# Nanobody mutations against a Chitinophaga carrier domain-containing protein

The target was a carrier domain-containing protein from Chitinophaga.

Target sequence: MIDTQKFLQEFKEQYVDGEATGMTMDSEFKKFPSWDSLTAISLLAEIKYRYNVDIEEDELNGCSRVADVYHLIEKKIAHA

Starting nanobody, numbered sequentially along the chain: EVQLVESGGGLVQPGGSLRLSCAASGRTSSVHFKGWYRQAPGKGRELVAGIIVKYGIAGYADSVKGRFTISRDNAKNTLYLQMNSLRPEDTAVYYCAFVKFVWVGGRRYRDFYWGQGTLVTVSS

Predicted structure:
Amino acid sequence: MIDTQKFLQEFKEQYVDGEATGMTMDSEFKKFPSWDSLTAISLLAEIKYRYNVDIEEDELNGCSRVADVYHLIEKKIAHA
Amino acid sequence: EVQLVESGGGLVQPGGSLRLSCAASGRTSSVHFKGWYRQAPGKGRELVAGIIVKYGIAGYADSVKGRFTISRDNAKNTLYLQMNSLRPEDTAVYYCAFVKFVWVGGRRYRDFYWGQGTLVTVSS
Repeated sequence: MIDTQKFLQEFKEQYVDGEATGMTMDSEFKKFPSWDSLTAISLLAEIKYRYNVDIEEDELNGCSRVADVYHLIEKKIAHA
Repeated sequence: EVQLVESGGGLVQPGGSLRLSCAASGRTSSVHFKGWYRQAPGKGRELVAGIIVKYGIAGYADSVKGRFTISRDNAKNTLYLQMNSLRPEDTAVYYCAFVKFVWVGGRRYRDFYWGQGTLVTVSS
């Protein structure tokens, strides 16, 4: 079971400081200005490091809200 | 302050392999990200592969996953890209990039350092 507050903070840290201050679990994370390929790779590296979960680009492309990524991680942990 | 020089580009047949090198010099101790971008004729520059230095974890664009491998030799201050199973669509100028964080007005920004590029042509 992943702590949602810790997960949200880790997610926000991938962005330029201050940009993601208002981000919540319901935010559309790809609409923030500093979202790009580097942000995506950095996020996936963080997820791999903390949860030992590999997320493919197609899977991430299927997510729109921060909560979608959270649930995808939980799903992958359950199948490990 | 960071200087990057790529090498290893050339002409290769489809299915072939090339290894790119990026020799780095200058102040590299605070680099957060080391990676390879490419730019095909008439297209924008796209990220191919990168290492998040904090974790030593590599990431890849889906189009190259399983075929390309990024690696580094910290003693030589050199970044590598091993490109296998090359396809015509891999034809591009490949650029080495190092990224540092820069603080302006209490906000953190990315500061990109680029090499000059090395041309890879995949053609029969």

All structures and outcomes here were computed, and none has been checked by experiment.

## CDR3 at the start of a target helix

With R110→L applied in the binder's CDR3, predicted binding to the target was greatly reduced. In the parent, the best design up to that point, R110 formed a salt bridge with target D36, hydrogen-bonded to T39 and lay against L38. Leucine can supply neither polar interaction, which may explain why the variant could not be placed reliably on the target.

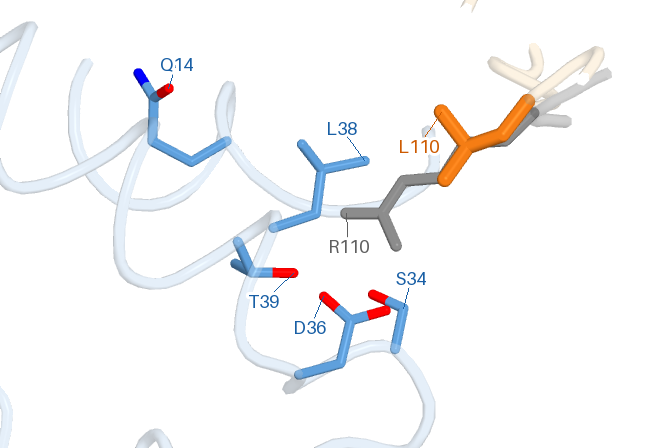
R110→L near target D36, L38 and T39, with the old side chain in gray, the new one in orange and target residues in blue. Dashes in these pictures mark polar contacts in a single prediction; a bond that most other predictions lack is treated as absent in the text.

For the R110→T variant, the interface was predicted to bind far worse. Again no dependable pose emerged. Threonine has a hydroxyl group, but it is short and uncharged, so it probably could not replace arginine's long reach to target D36 and T39. The starting design remained the parent.

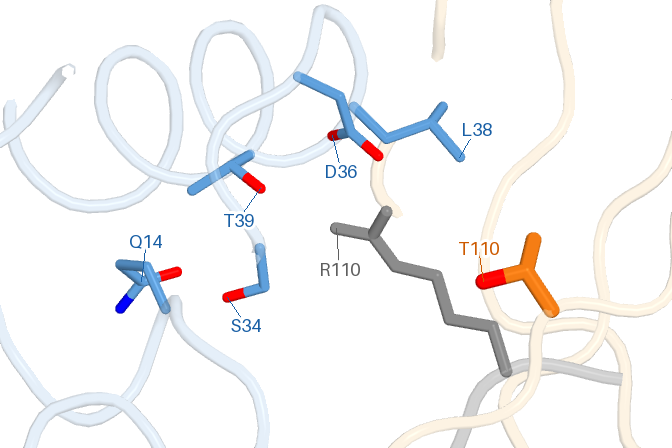
R110→T near target D36, L38 and T39.

## CDR2 along the helix face

In comparison to the parent, the binder carrying I52→W, Y55→L and I57→L in CDR2 showed a large loss of predicted affinity. Binder I52 had rested on target I41, S42 and A45, and I57 on A45, K48 and Y49. Y55 had contacted Y49 and hydrogen-bonded to E46. The variant's placement was too uncertain to read new contacts. A bulky tryptophan may have crowded the helix, but the three mutations could not be judged separately.

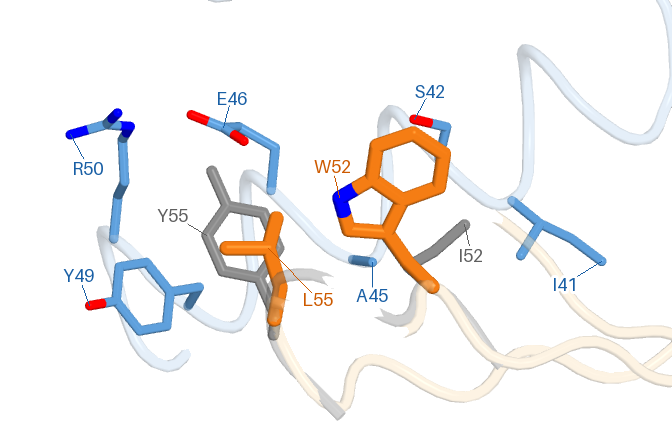
Y55→L and I52→W laid onto the parent's pose, beside target I41, S42, A45, E46 and Y49.

## CDR3 between the target's loops

With R107→I applied in CDR3, predicted binding was enhanced. The arginine had only grazed target D17, whereas isoleucine settled against D17 and G18, and binder R110 gained a contact with target V16. Despite the nearby acid, the arginine had formed no salt bridge, so a compact, branched side chain may simply have fitted this loop better. This design became the parent.

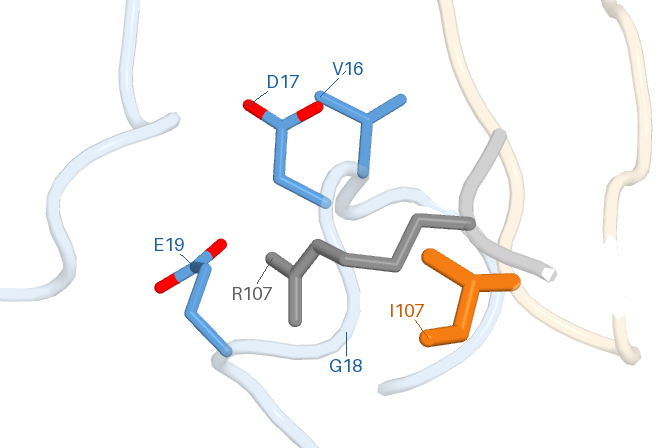
R107→I beside target V16, D17, G18 and E19.

For the R110→H variant, the interface was predicted to bind worse. Histidine kept the nonpolar contacts with target V16 and L38 but lost the salt bridge to D36 and the hydrogen bond to T39. Being shorter and mostly neutral, it apparently covered the surface without satisfying its polar groups.

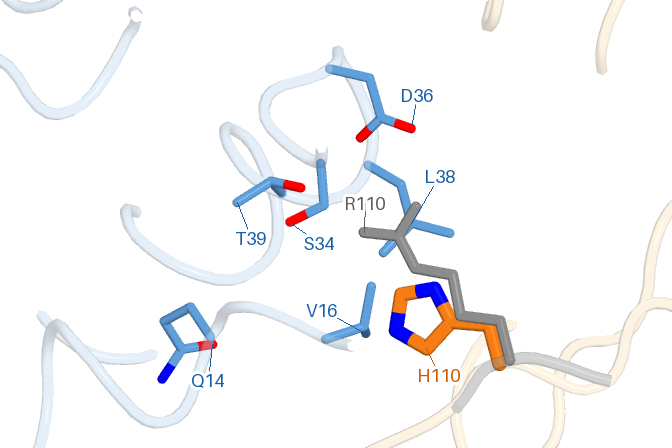
R110→H among target V16, D36, L38 and T39.

In comparison to the parent, the binder carrying R108→K in CDR3 showed a gain in predicted affinity. The arginine had hydrogen-bonded to the backbone of target E13 and Q14. Lysine kept the E13 bond, gave up the Q14 bond and added contact with V16, while the main-chain hydrogen bond to D17 persisted. Its slimmer tip may have let the side chain lie closer to V16 while still reaching the end of the helix. R108→K was carried forward alongside R107→I.

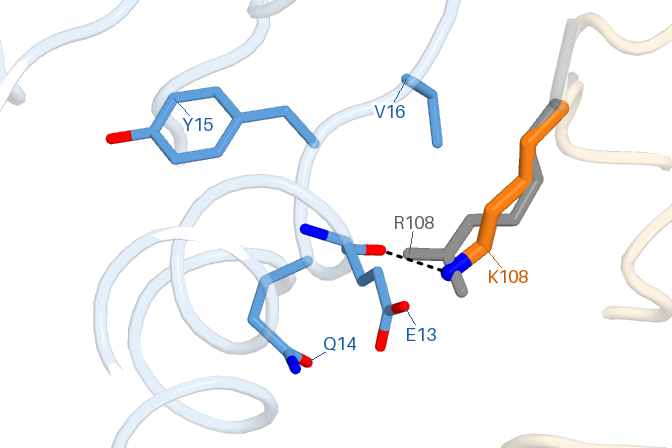
R108→K beside target E13, Q14, Y15 and V16.

## CDR2 near target I41 and Y49

With G59→A applied in CDR2, predicted binding was reduced. Glycine had been at the edge of contact with target I41. Alanine met that residue directly, as did binder F33 in the variant. These added contacts did not explain the loss, though the methyl group may have crowded a close approach or constrained the backbone.

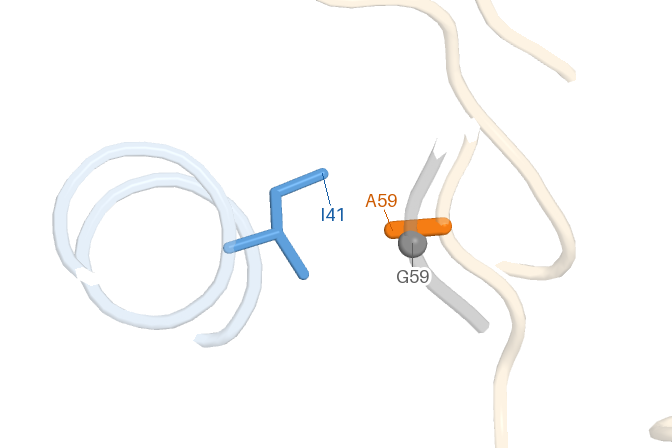
G59→A next to target I41.

For the Y55→P variant, the interface was predicted to bind worse. The CDR2 tyrosine had spread across target A45, E46 and Y49 and hydrogen-bonded to E46, but proline retained only the Y49 contact. Losing the broad aromatic surface was a plausible cause, and proline's rigid backbone may also have disturbed the loop. The parent stayed unchanged.

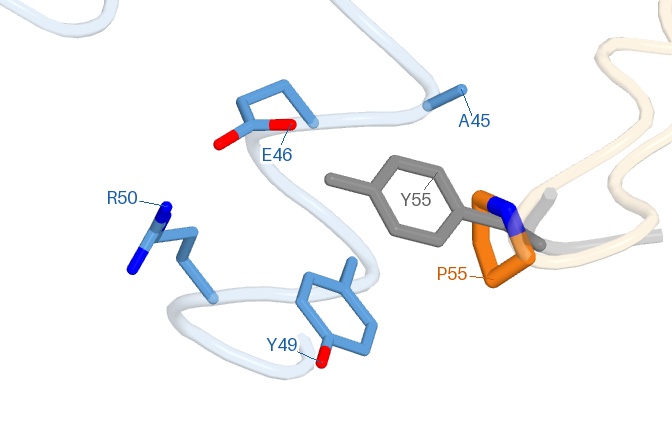
Y55→P beside target A45, E46, Y49 and R50.

## CDR1, CDR3 and their surroundings

In comparison to the parent, the binder carrying S30→D in CDR1 with Y109→H and F112→Y in CDR3 showed a gain in predicted affinity. Histidine kept the tyrosine's contact with target D17 and added a hydrogen bond to it. Binder position 30 had no persistent target contact before or after. At position 112, phenylalanine had brushed target L38, and tyrosine brushed both D36 and L38. The new hydrogen bond was the most visible change, but no design isolated its effect. All three mutations entered the parent.

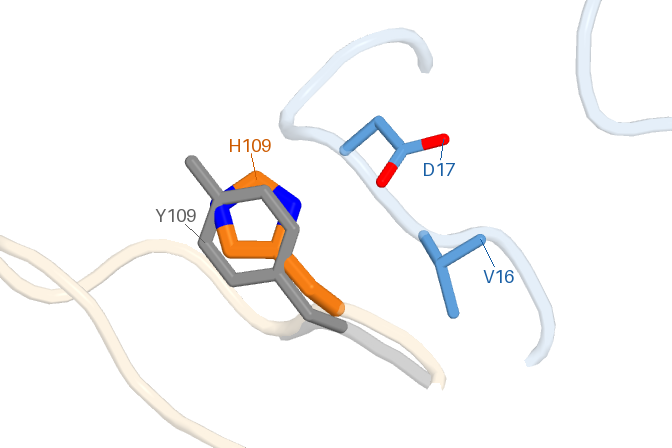
Y109→H beside target V16 and D17.

With R110→N applied, predicted binding was reduced. Asparagine made only glancing contact with target V16 and L38 and lost the interactions with D36 and T39. Binder V99 gained contact with L38, but this apparently did not make up for a side chain that was both shorter and neutral.

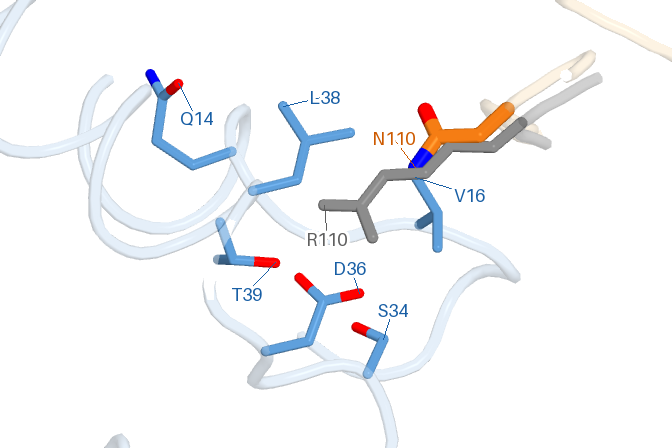
R110→N near target V16, D36, L38 and T39.

For the variant combining Y55→F, I107→L and R110→Y, the interface was predicted to bind far worse. Binder F55 still covered target A45, E46 and Y49, without the hydrogen bond to E46. L107 only skimmed D17 and G18, where isoleucine had sat firmly against D17. Y110 kept the V16 and L38 contacts and even the T39 hydrogen bond, but lost the D36 salt bridge. Binder V99 also met L38. The missing salt bridge matched the earlier results at position 110, although the other mutations could have contributed.

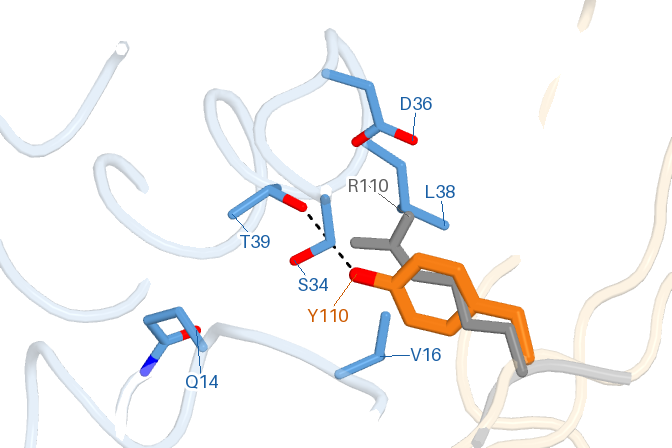
R110→Y among target V16, D36, L38 and T39.

In comparison to the parent, the binder carrying F33→N in CDR1 showed a large loss of predicted affinity. Asparagine still touched target L38, as phenylalanine had, and binder framework residue L47 gained contact with L38 too. The contacts alone therefore did not explain the drop. A polar amide pressed against leucine sheds water without gaining a hydrogen-bond partner there, which may have been the cost.

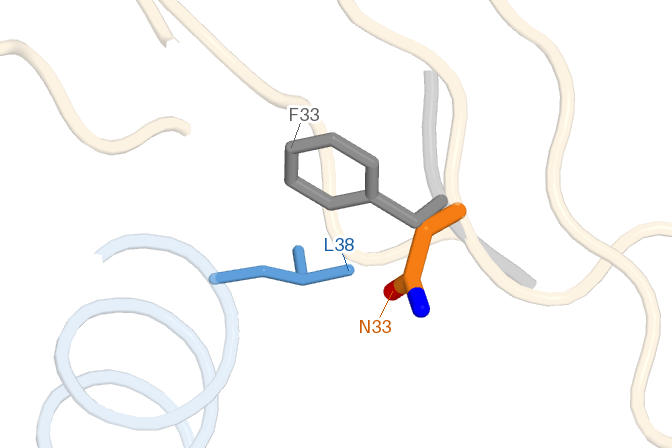
F33→N against target L38.

With R110→Q applied, predicted binding was reduced. Glutamine kept only the contact with target V16, losing those with D36, L38 and T39. Its extra length over asparagine did not restore the polar interactions. Like the other replacements at this position, it lacked a full positive charge to pair with D36.

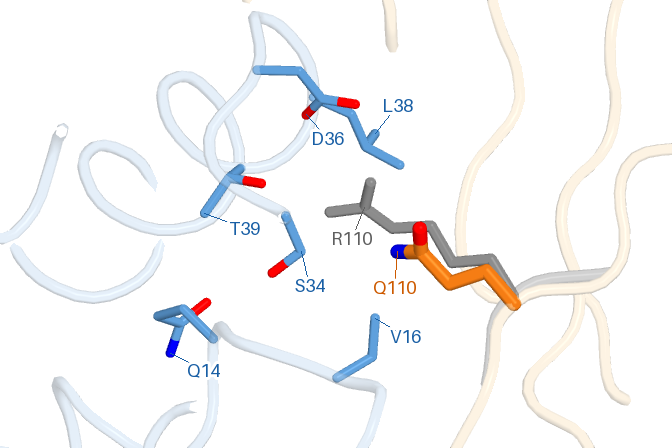
R110→Q near target V16, D36, L38 and T39.

For the variant combining V31→T in CDR1 with F101→L and W103→T in CDR3, the interface was predicted to bind about as well as the parent's. Binder positions 31 and 103 made no lasting target contact in either design, and position 101 only grazed target V16 with either side chain. Binder V99 gained contact with L38. The mutated positions seemed peripheral to the interface, and the parent was kept.

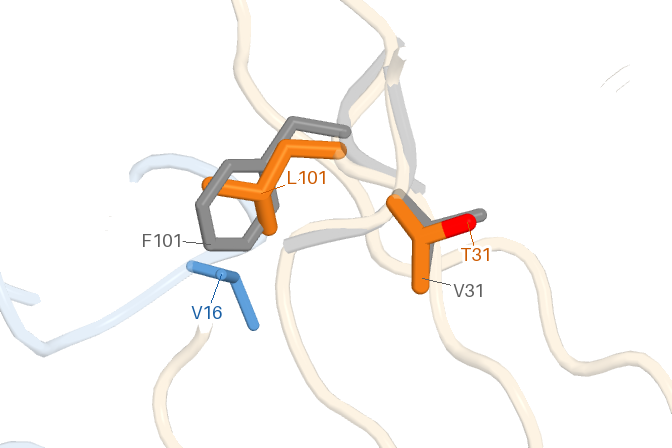
F101→L and V31→T, with target V16.

## Binder positions facing the central helix

In comparison to the parent, the binder carrying Y55→F alone showed essentially no change in predicted affinity. Phenylalanine preserved the contacts with target A45, E46 and Y49 and lost only the hydrogen bond to E46. Set beside the proline result, this suggested that the ring mattered more than the hydroxyl. It also made Y55→F an unlikely sole cause of the loss seen when it accompanied I107→L and R110→Y. The mutation was not adopted.

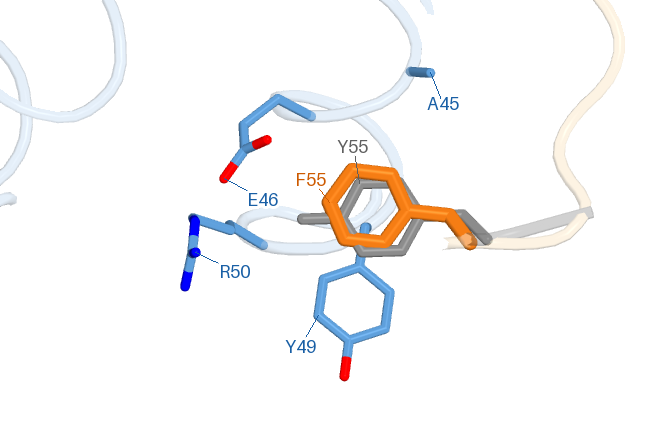
Y55→F beside target A45, E46, Y49 and R50.

With F33→L applied, predicted binding was roughly maintained. Leucine took over the contact with target L38, which binder L47 and V99 also reached, and binder H32 gained a hydrogen bond to target S42. Given the asparagine result, position 33 appeared to need hydrophobic character more than an aromatic ring. The parent was retained.

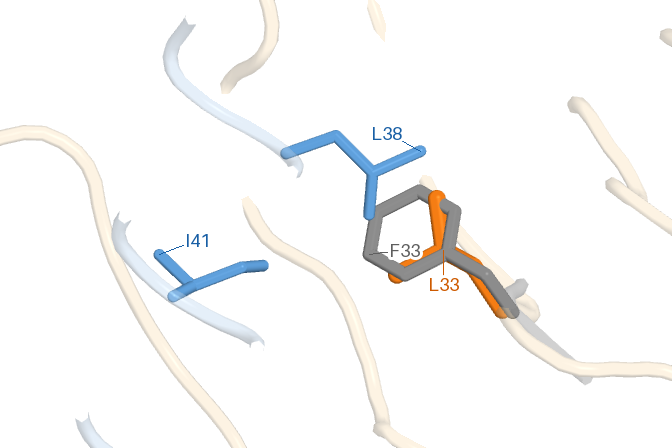
F33→L beside target L38 and I41.

## The interface as a whole

The best design carried S30→D, R107→I, R108→K, Y109→H and F112→Y. It was predicted to bind far better than the starting nanobody, and its interface was modelled with confidence.

Final sequence: EVQLVESGGGLVQPGGSLRLSCAASGRTSDVHFKGWYRQAPGKGRELVAGIIVKYGIAGYADSVKGRFTISRDNAKNTLYLQMNSLRPEDTAVYYCAFVKFVWVGGIKHRDYYWGQGTLVTVSS

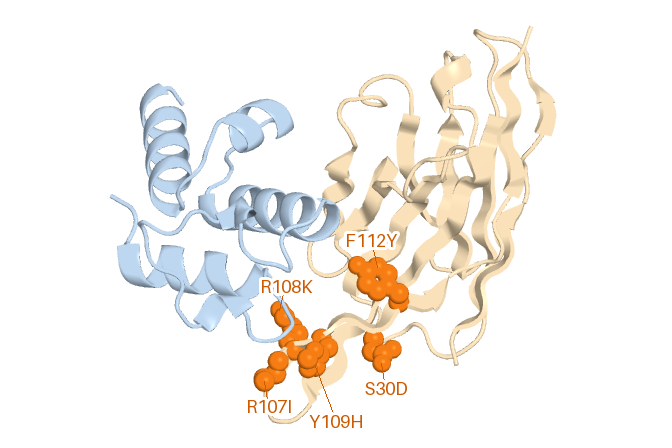
The final complex, with the target in pale blue, the binder in pale orange and the side chains that differ from the start as orange spheres.

The predictions favored arginine at binder position 110, where one side chain paired with target D36, hydrogen-bonded to T39 and covered V16 and L38. Every design that replaced it fared worse. Along the target's E13 to G18 stretch, they favored a compact isoleucine at binder position 107 and a lysine at 108 that reached the E13 backbone and lay against V16. Histidine at 109 added a hydrogen bond to target D17, though it was tested only with other mutations.

On the central helix, the predictions favored a hydrophobic residue at binder position 33 against target L38, either phenylalanine or leucine, and an aromatic ring at 55 across A45, E46 and Y49, with the hydroxyl optional. Binder I52 and I57 covered the same helix but were never changed singly. In the framework, L47 rested on target S37 and I41, K65 formed a salt bridge with E56, and D62 made a backbone hydrogen bond to E57 despite their like charges. None of these three was varied.

The changes to avoid, according to the predictions, were giving up the arginine at binder position 110, placing a polar side chain such as asparagine at 33, putting proline at 55, and enlarging G59 even to alanine.